The target is FAD assembly factor SdhE from Legionellales.

Target sequence: MSESESFGLQQVRWMARRGMLELDLLFNRFVDAHFLSLSIEEQVCLVDLLQEQDTTLYDWFFSTQQPEREDFVSLVSKIKHVQSV

Starting nanobody, numbered sequentially along the chain: QVQLVESGGGSVQAGGSLRLSCAASGSTLSDYHIGWFRQAPGKEREGVAALITNVGLAYYADSVKGRFTVSLDNAKNTVYLQMNSLKPEDTALYYCAAGRRGRTEILKPSGYDYWGQGTQVTVSA

The two are predicted to dock like this:
Amino acid sequence: MSESESFGLQQVRWMARRGMLELDLLFNRFVDAHFLSLSIEEQVCLVDLLQEQDTTLYDWFFSTQQPEREDFVSLVSKIKHVQSV
Amino acid sequence: QVQLVESGGGSVQAGGSLRLSCAASGSTLSDYHIGWFRQAPGKEREGVAALITNVGLAYYADSVKGRFTVSLDNAKNTVYLQMNSLKPEDTALYYCAAGRRGRTEILKPSGYDYWGQGTQVTVSA
Repeated sequence: MSESESFGLQQVRWMARRGMLELDLLFNRFVDAHFLSLSIEEQVCLVDLLQEQDTTLYDWFFSTQQPEREDFVSLVSKIKHVQSV
Repeated sequence: QVQLVESGGGSVQAGGSLRLSCAASGSTLSDYHIGWFRQAPGKEREGVAALITNVGLAYYADSVKGRFTVSLDNAKNTVYLQMNSLKPEDTALYYCAAGRRGRTEILKPSGYDYWGQGTQVTVSA
């Protein structure tokens, strides 16, 4: 792995830390297990997703709200599916 | 609005090294991903490297992996492309580009909103 990739993964792990326990567990497990296997576009999408606020993310993952960005809809679905299996 | 100016191009023999610079003004680079592109005569502009600046994730075209390295100097608001082990096939006009958040095609021109004027790199056999 290049030095840039190692630094970037550490930053993504930092972004995955959340103030809400349910989100913290969800994102840390997903990032640790799956981030490096995501496509480039999915990795960039995840970085954008993790910049959203906890209350918004909670609504997308644990309530009935859906994101407006279609790539967010797909990524949220993927994260939920992987974690439920 | 960000403005981008490339520099550091020139002529070098195969096996040599060059470092390109992309100096930004008008905005900080922290809100953008930065891409390096190249275009040889008669060819389409192709993605070479990209950096998600706020996270430090770097991506490279297969043809340059292990030879090129992208980096950011926040204090100088400048992105660099270190090019090692240069080949004649690397001869091209090199552009830097900036794309706003929400664009995920970071190795394609469609992922970018702002472009520099280009700097020429010529690698002789």

All structures and binding changes here come from computer predictions of each variant's interface, not from measurements.

Q: How would you describe the impact on binding of the nanobody's first trial, aspartate in place of Gly102 with glycine in place of Arg103?

A: Negative, most likely, so the starting nanobody remains the working design. In CDR3, the Gly102 backbone hydrogen-bonds to target Asp48, while Arg103 only grazes target Val44. The variant has no reliable pose. Aspartate may be repelled by Asp48, but the two mutations cannot be judged separately.

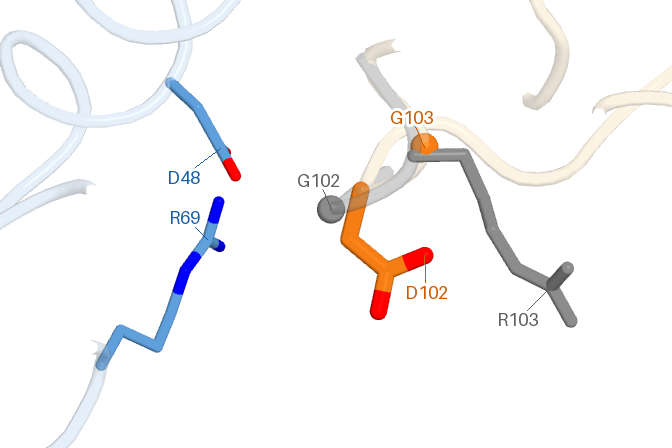
Aspartate in place of Gly102 and glycine in place of Arg103 near target Asp48 and Arg69, with old side chains gray, new ones orange and target residues blue. Each close-up shows one of several predicted models, with close polar atoms joined by dashes; some don't hold up in repeat predictions, and the text doesn't count them.

Q: Does serine in place of Thr104 reduce binding to the target?

A: Yes, it is predicted to, and the mutation is dropped. Thr104 in CDR3 rests against target Glu41, Val44 and Cys45, whereas the serine variant cannot be placed with confidence. Serine keeps the hydroxyl but lacks the methyl group, suggesting that nonpolar bulk matters here.

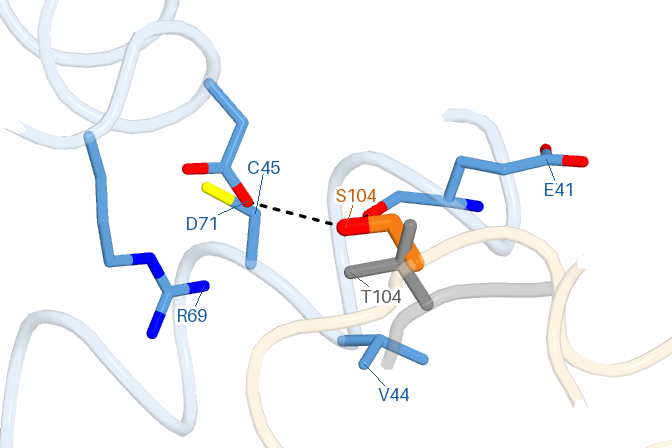
Serine in place of Thr104, with target Glu41, Val44 and Cys45.

Q: Suppose someone swapped in arginine in place of Val55. Would that be an upgrade for binding?

A: No, a predicted downgrade, so valine stays. This CDR2 residue lies against target Gln11, Met15 and Val47. With arginine, no dependable arrangement emerges. A long, charged side chain is probably a poor match for this largely greasy patch.

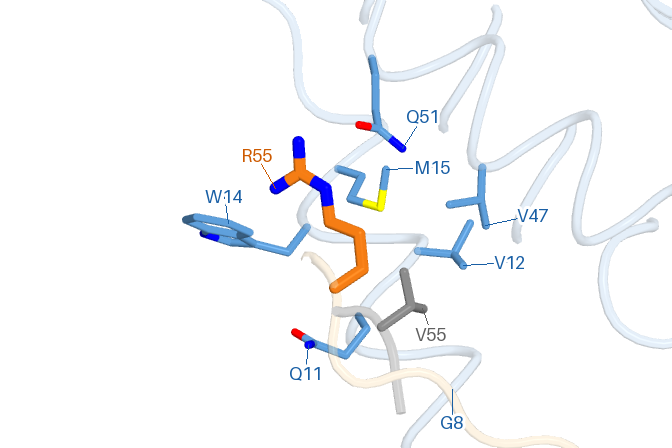
Arginine in place of Val55, with target Gln11, Met15 and Val47.

Q: What impact does lysine in place of Ile106 have on binding?

A: Strongly negative, most likely, and the working design is unchanged. Ile106 in CDR3 covers target Ile40 and Val44, and the lysine variant's position is uncertain. Both partners are hydrophobic, so neither could compensate a charge for losing its surrounding water.

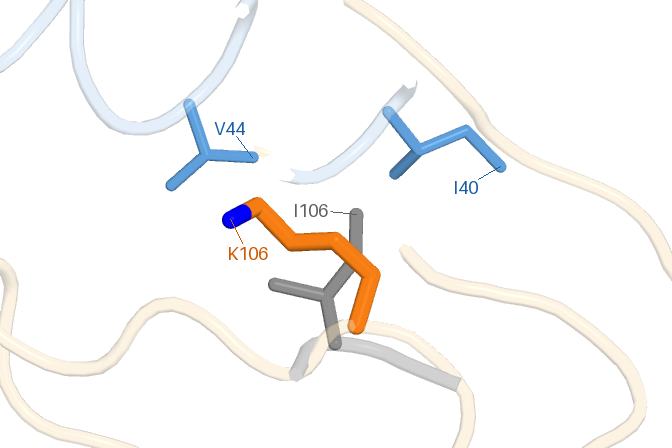
Lysine in place of Ile106, overlaid on the earlier pose, with target Ile40 and Val44.

Q: Does arginine in place of Leu57, together with asparagine in place of Gly102, reduce binding?

A: Yes, sharply in the prediction, and neither is kept. Leu57 in CDR2 sits against target Gly8, and the Gly102 backbone bonds to target Asp48. The variant finds no convincing pose. Glycine leaves a flat spot on the target helix that may suit leucine better than arginine, though this trial isolates neither mutation.

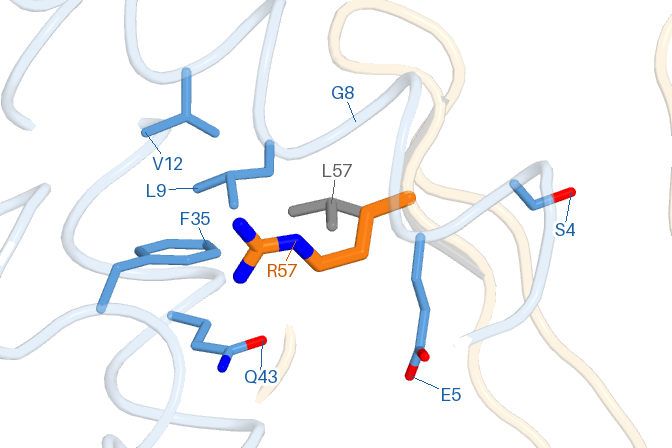
Arginine in place of Leu57, overlaid on the earlier pose, with target Glu5, Gly8 and Val12.

Q: Suppose a trial puts serine in place of Leu57 and histidine in place of Arg101. Would that be an upgrade?

A: No, a large predicted downgrade, and both are discarded. Leu57 covers target Gly8. Arg101 in CDR3 forms salt bridges with target Asp48 and Glu52, bonds to the Asp48 backbone and leans on Gln51. The variant cannot be reliably positioned. Serine offers little nonpolar surface and histidine is short and mostly neutral, so either could be responsible.

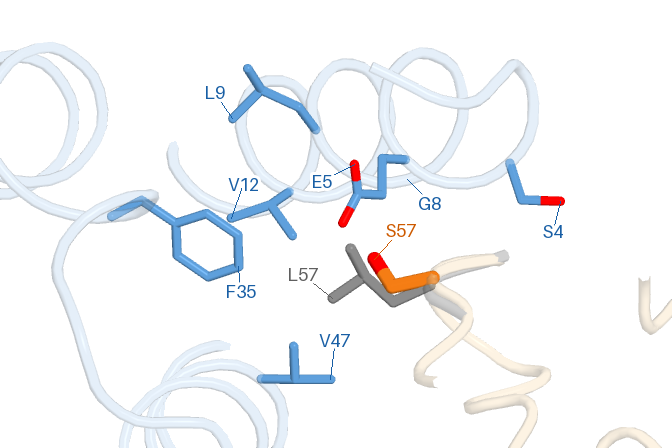
Serine in place of Leu57, overlaid on the earlier pose, with target Gly8 and Val12.

Q: How would you describe the impact of proline in place of Gly102?

A: Negative for binding, most likely, so glycine remains. Its backbone hydrogen bond to target Asp48 gives way to an uncertain pose. Proline has no amide hydrogen to donate and restricts the backbone, and either property could disturb this loop.

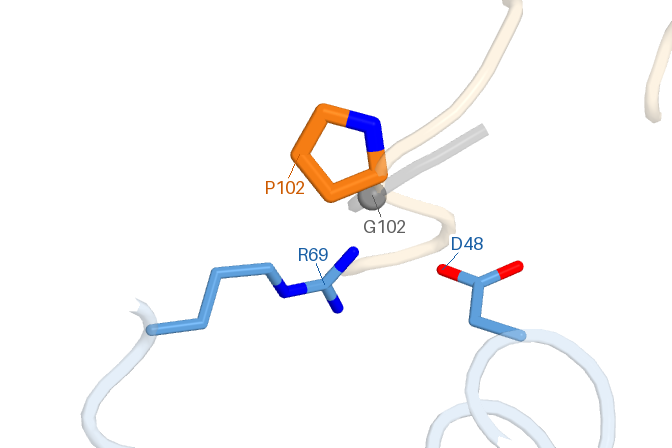
Proline in place of Gly102, with target Asp48 and Arg69.

Q: Does isoleucine in place of Val55, paired with glycine in place of Tyr59, reduce binding?

A: Yes, a steep fall is predicted, and the pair is set aside. Val55 touches target Gln11, Met15 and Val47, while Tyr59, also in CDR2, covers target Ile40 and Gln43 and hydrogen-bonds to the latter. No trustworthy pose results. Removing an entire aromatic side chain seems the likelier cause, but isoleucine is not tested alone.

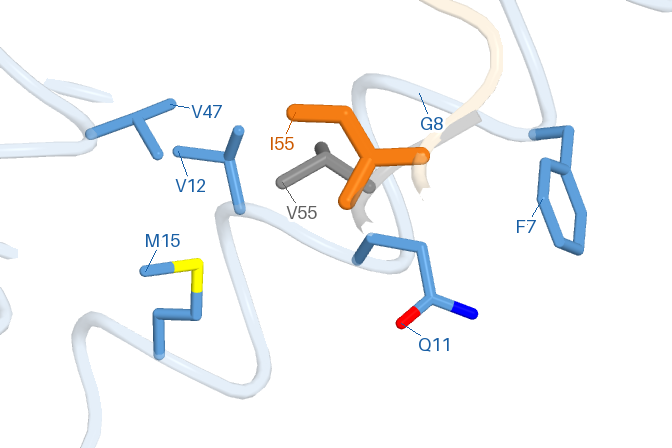
Isoleucine in place of Val55, with target Gln11, Met15 and Val47.

Q: Suppose someone swapped in leucine in place of Gly56 and isoleucine in place of Thr104. Would that be an upgrade?

A: Yes, a predicted upgrade, and both enter the working design. Gly56 in CDR2 merely brushes target Gly8, whereas leucine reaches target Phe7. Ile104 meets the same target residues as threonine, Glu41, Val44 and Cys45, with a larger, fully nonpolar side chain. Extra hydrophobic packing plausibly explains the gain, but the credit cannot be divided.

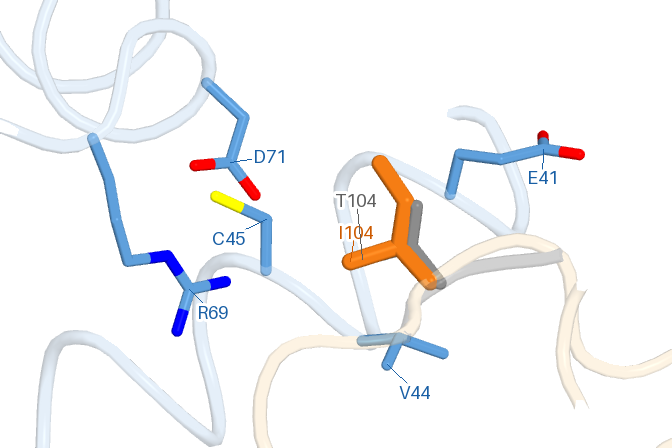
Isoleucine in place of Thr104, with target Glu41, Val44 and Cys45.

Q: What is the impact on binding of tryptophan in place of Tyr59?

A: Positive, most likely, and it is carried forward. Tryptophan retains tyrosine's contacts with target Ile40 and Gln43, including the hydrogen bond, and adds Val44 and Val47. The broader ring probably covers this hydrophobic face more fully.

Its neighbours adjust too. Binder Ile52 moves from target Val44 to Val47, and binder Asn54 gains a hydrogen bond to target Gln51. Binder Val55 trades its packing against target Gln11 and Val47 for a backbone bond to Gln11.

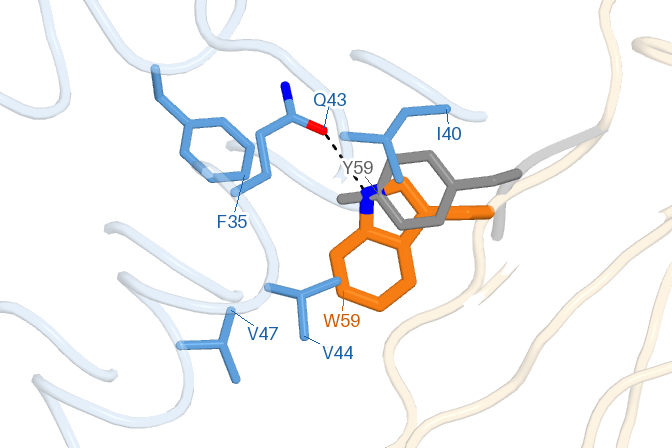
Tryptophan in place of Tyr59, with target Ile40, Gln43, Val44 and Val47.

Q: Does arginine in place of His33 reduce binding to the target?

A: No, it is predicted to increase it, and arginine joins the working design. His33 in CDR1 makes no lasting contact, but Arg33 forms a salt bridge with target Asp48. Its greater reach and dependable positive charge appear to suit this acidic residue.

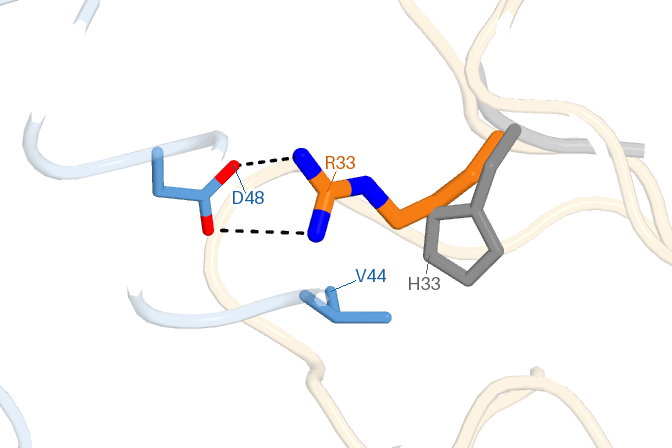
Arginine in place of His33, with target Val44 and Asp48.

Q: Suppose a trial puts phenylalanine in place of Val55. Would that be an upgrade for binding?

A: No, a predicted downgrade, so valine is retained. Val55 now rests on target Met15, and phenylalanine adds target Gln11 and Gln51. Binder Leu57 and Ile104 also pick up target Val12 and Asp71, respectively. However, binder Asn54 loses its hydrogen bond to Gln51. The ring may crowd out that bond, a cost the added contacts apparently do not repay.

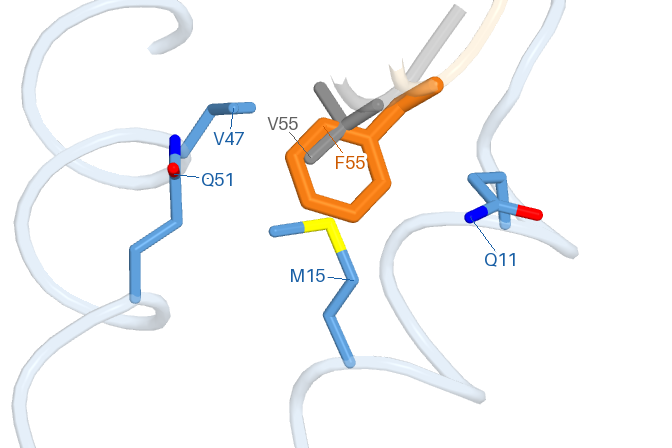
Phenylalanine in place of Val55, with target Gln11, Met15 and Gln51.

Q: How would you describe the impact of tyrosine in place of Trp59 with threonine in place of Ile104?

A: Strongly negative for binding, most likely, so Trp59 and Ile104 stay. Tyrosine keeps target Ile40, Gln43 and Val44 but loses Val47, while threonine has the same partners as isoleucine. Binder Leu57 slips off target Gln11 and Val47, and binder Lys108 loses its salt bridge to target Glu41.

New contacts from binder Ile52, Leu56 and Arg101, to target Val44, Phe7 and Asp48 respectively, seem not to compensate. The result fits tryptophan's earlier benefit but leaves isoleucine's share unresolved.

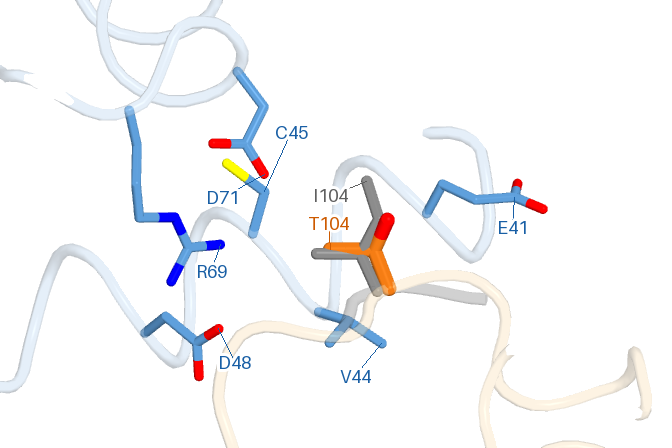
Threonine in place of Ile104, with target Glu41, Val44 and Cys45.

Q: Does asparagine in place of Gly102 reduce binding when it is the only mutation?

A: No, predicted binding holds, and the working design keeps glycine. Gly102 now only skims target Asp48, Arg69 and Asp71, and asparagine just grazes Arg69, so little seems at stake. This casts suspicion on Arg57 in the earlier pairing, although the design has changed since then.

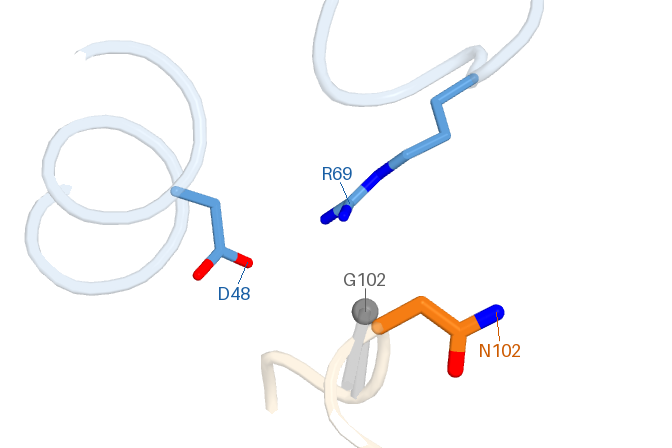
Asparagine in place of Gly102, with target Asp48 and Arg69.

Q: Suppose someone swapped in proline in place of Arg33. Would that be an upgrade?

A: No, a large downgrade in predicted binding, and arginine stays. The salt bridge with target Asp48 disappears, and proline makes no stable contact instead. This supports the value of the charge pair, though proline may also distort the binder's backbone.

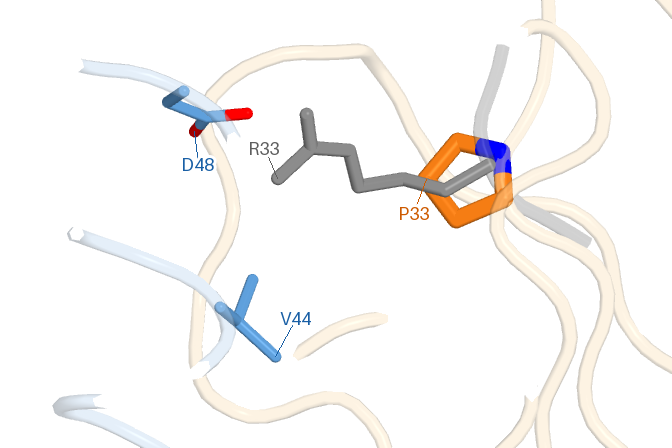
Proline in place of Arg33, with target Val44 and Asp48.

Q: What impact does alanine in place of Gly102 have on binding?

A: Negligible, most likely, and it is not adopted. Glycine's faint contacts with target Asp48, Arg69 and Asp71 shrink to a light touch on Arg69. A salt bridge appears between binder Lys65 and target Glu5 without evident benefit. As with asparagine, the position now seems tolerant of a modest side chain.

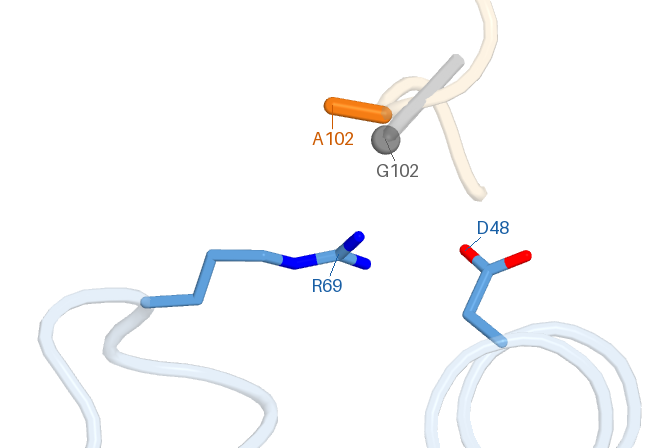
Alanine in place of Gly102, with target Asp48 and Arg69.

Q: Does valine in place of Leu107 reduce binding to the target?

A: Yes, a large reduction is predicted, so leucine remains. Leu107 in CDR3 scarcely meets target Ile40, and valine only brushes Ile40 and Glu41, which explains little. Elsewhere, binder Trp59 loses target Gln43, hydrogen bond included, and Val44, while binder Ile52, Leu57 and Trp59 all gain target Phe7. Leucine may support the loop shape that seats the nanobody.

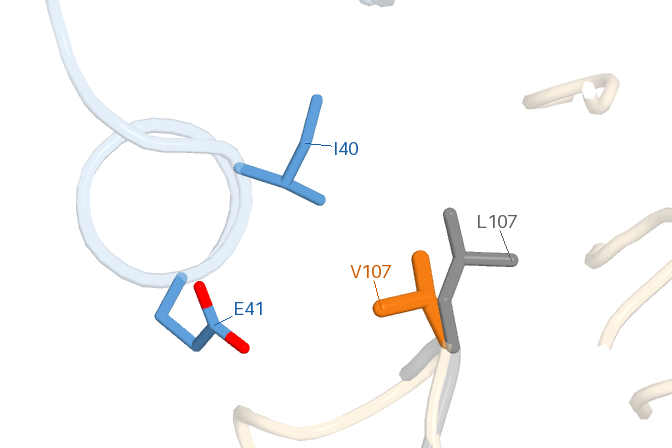
Valine in place of Leu107, with target Ile40 and Glu41.

The best design overall carries Arg33, Leu56, Trp59 and Ile104. It has a confidently modelled interface and is predicted to bind far better than the starting nanobody.

Its sequence: QVQLVESGGGSVQAGGSLRLSCAASGSTLSDYRIGWFRQAPGKEREGVAALITNVLLAWYADSVKGRFTVSLDNAKNTVYLQMNSLKPEDTALYYCAAGRRGRIEILKPSGYDYWGQGTQVTVSA

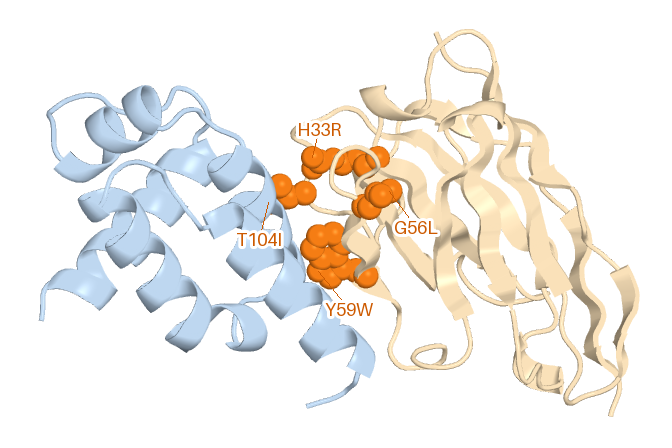
The whole final complex, with the target pale blue, the binder pale orange and side chains that differ from the start as orange spheres.

The predictions favor a binder that covers the target's helical face around Ile40, Val44 and Val47 with nonpolar side chains. Binder position 59 suits a broad aromatic that also hydrogen-bonds to target Gln43, while positions 52, 57, 104 and 106 supply aliphatic packing. Compact valine suits position 55, against target Met15. Leu56 arrives only alongside Ile104 and has no steady contact in the final complex, so its value is uncertain.

Around that core, the modelled interface pairs binder Arg33 with target Asp48, binder Lys108 with target Glu41, and binder Asn54 with target Gln51. Position 102 tolerates alanine or asparagine in this design. The predictions argue against a charge at 55 or 106, an aromatic ring at 55, serine at 104, proline at 33 or 102, and shortening Leu107, even though it hardly meets the target.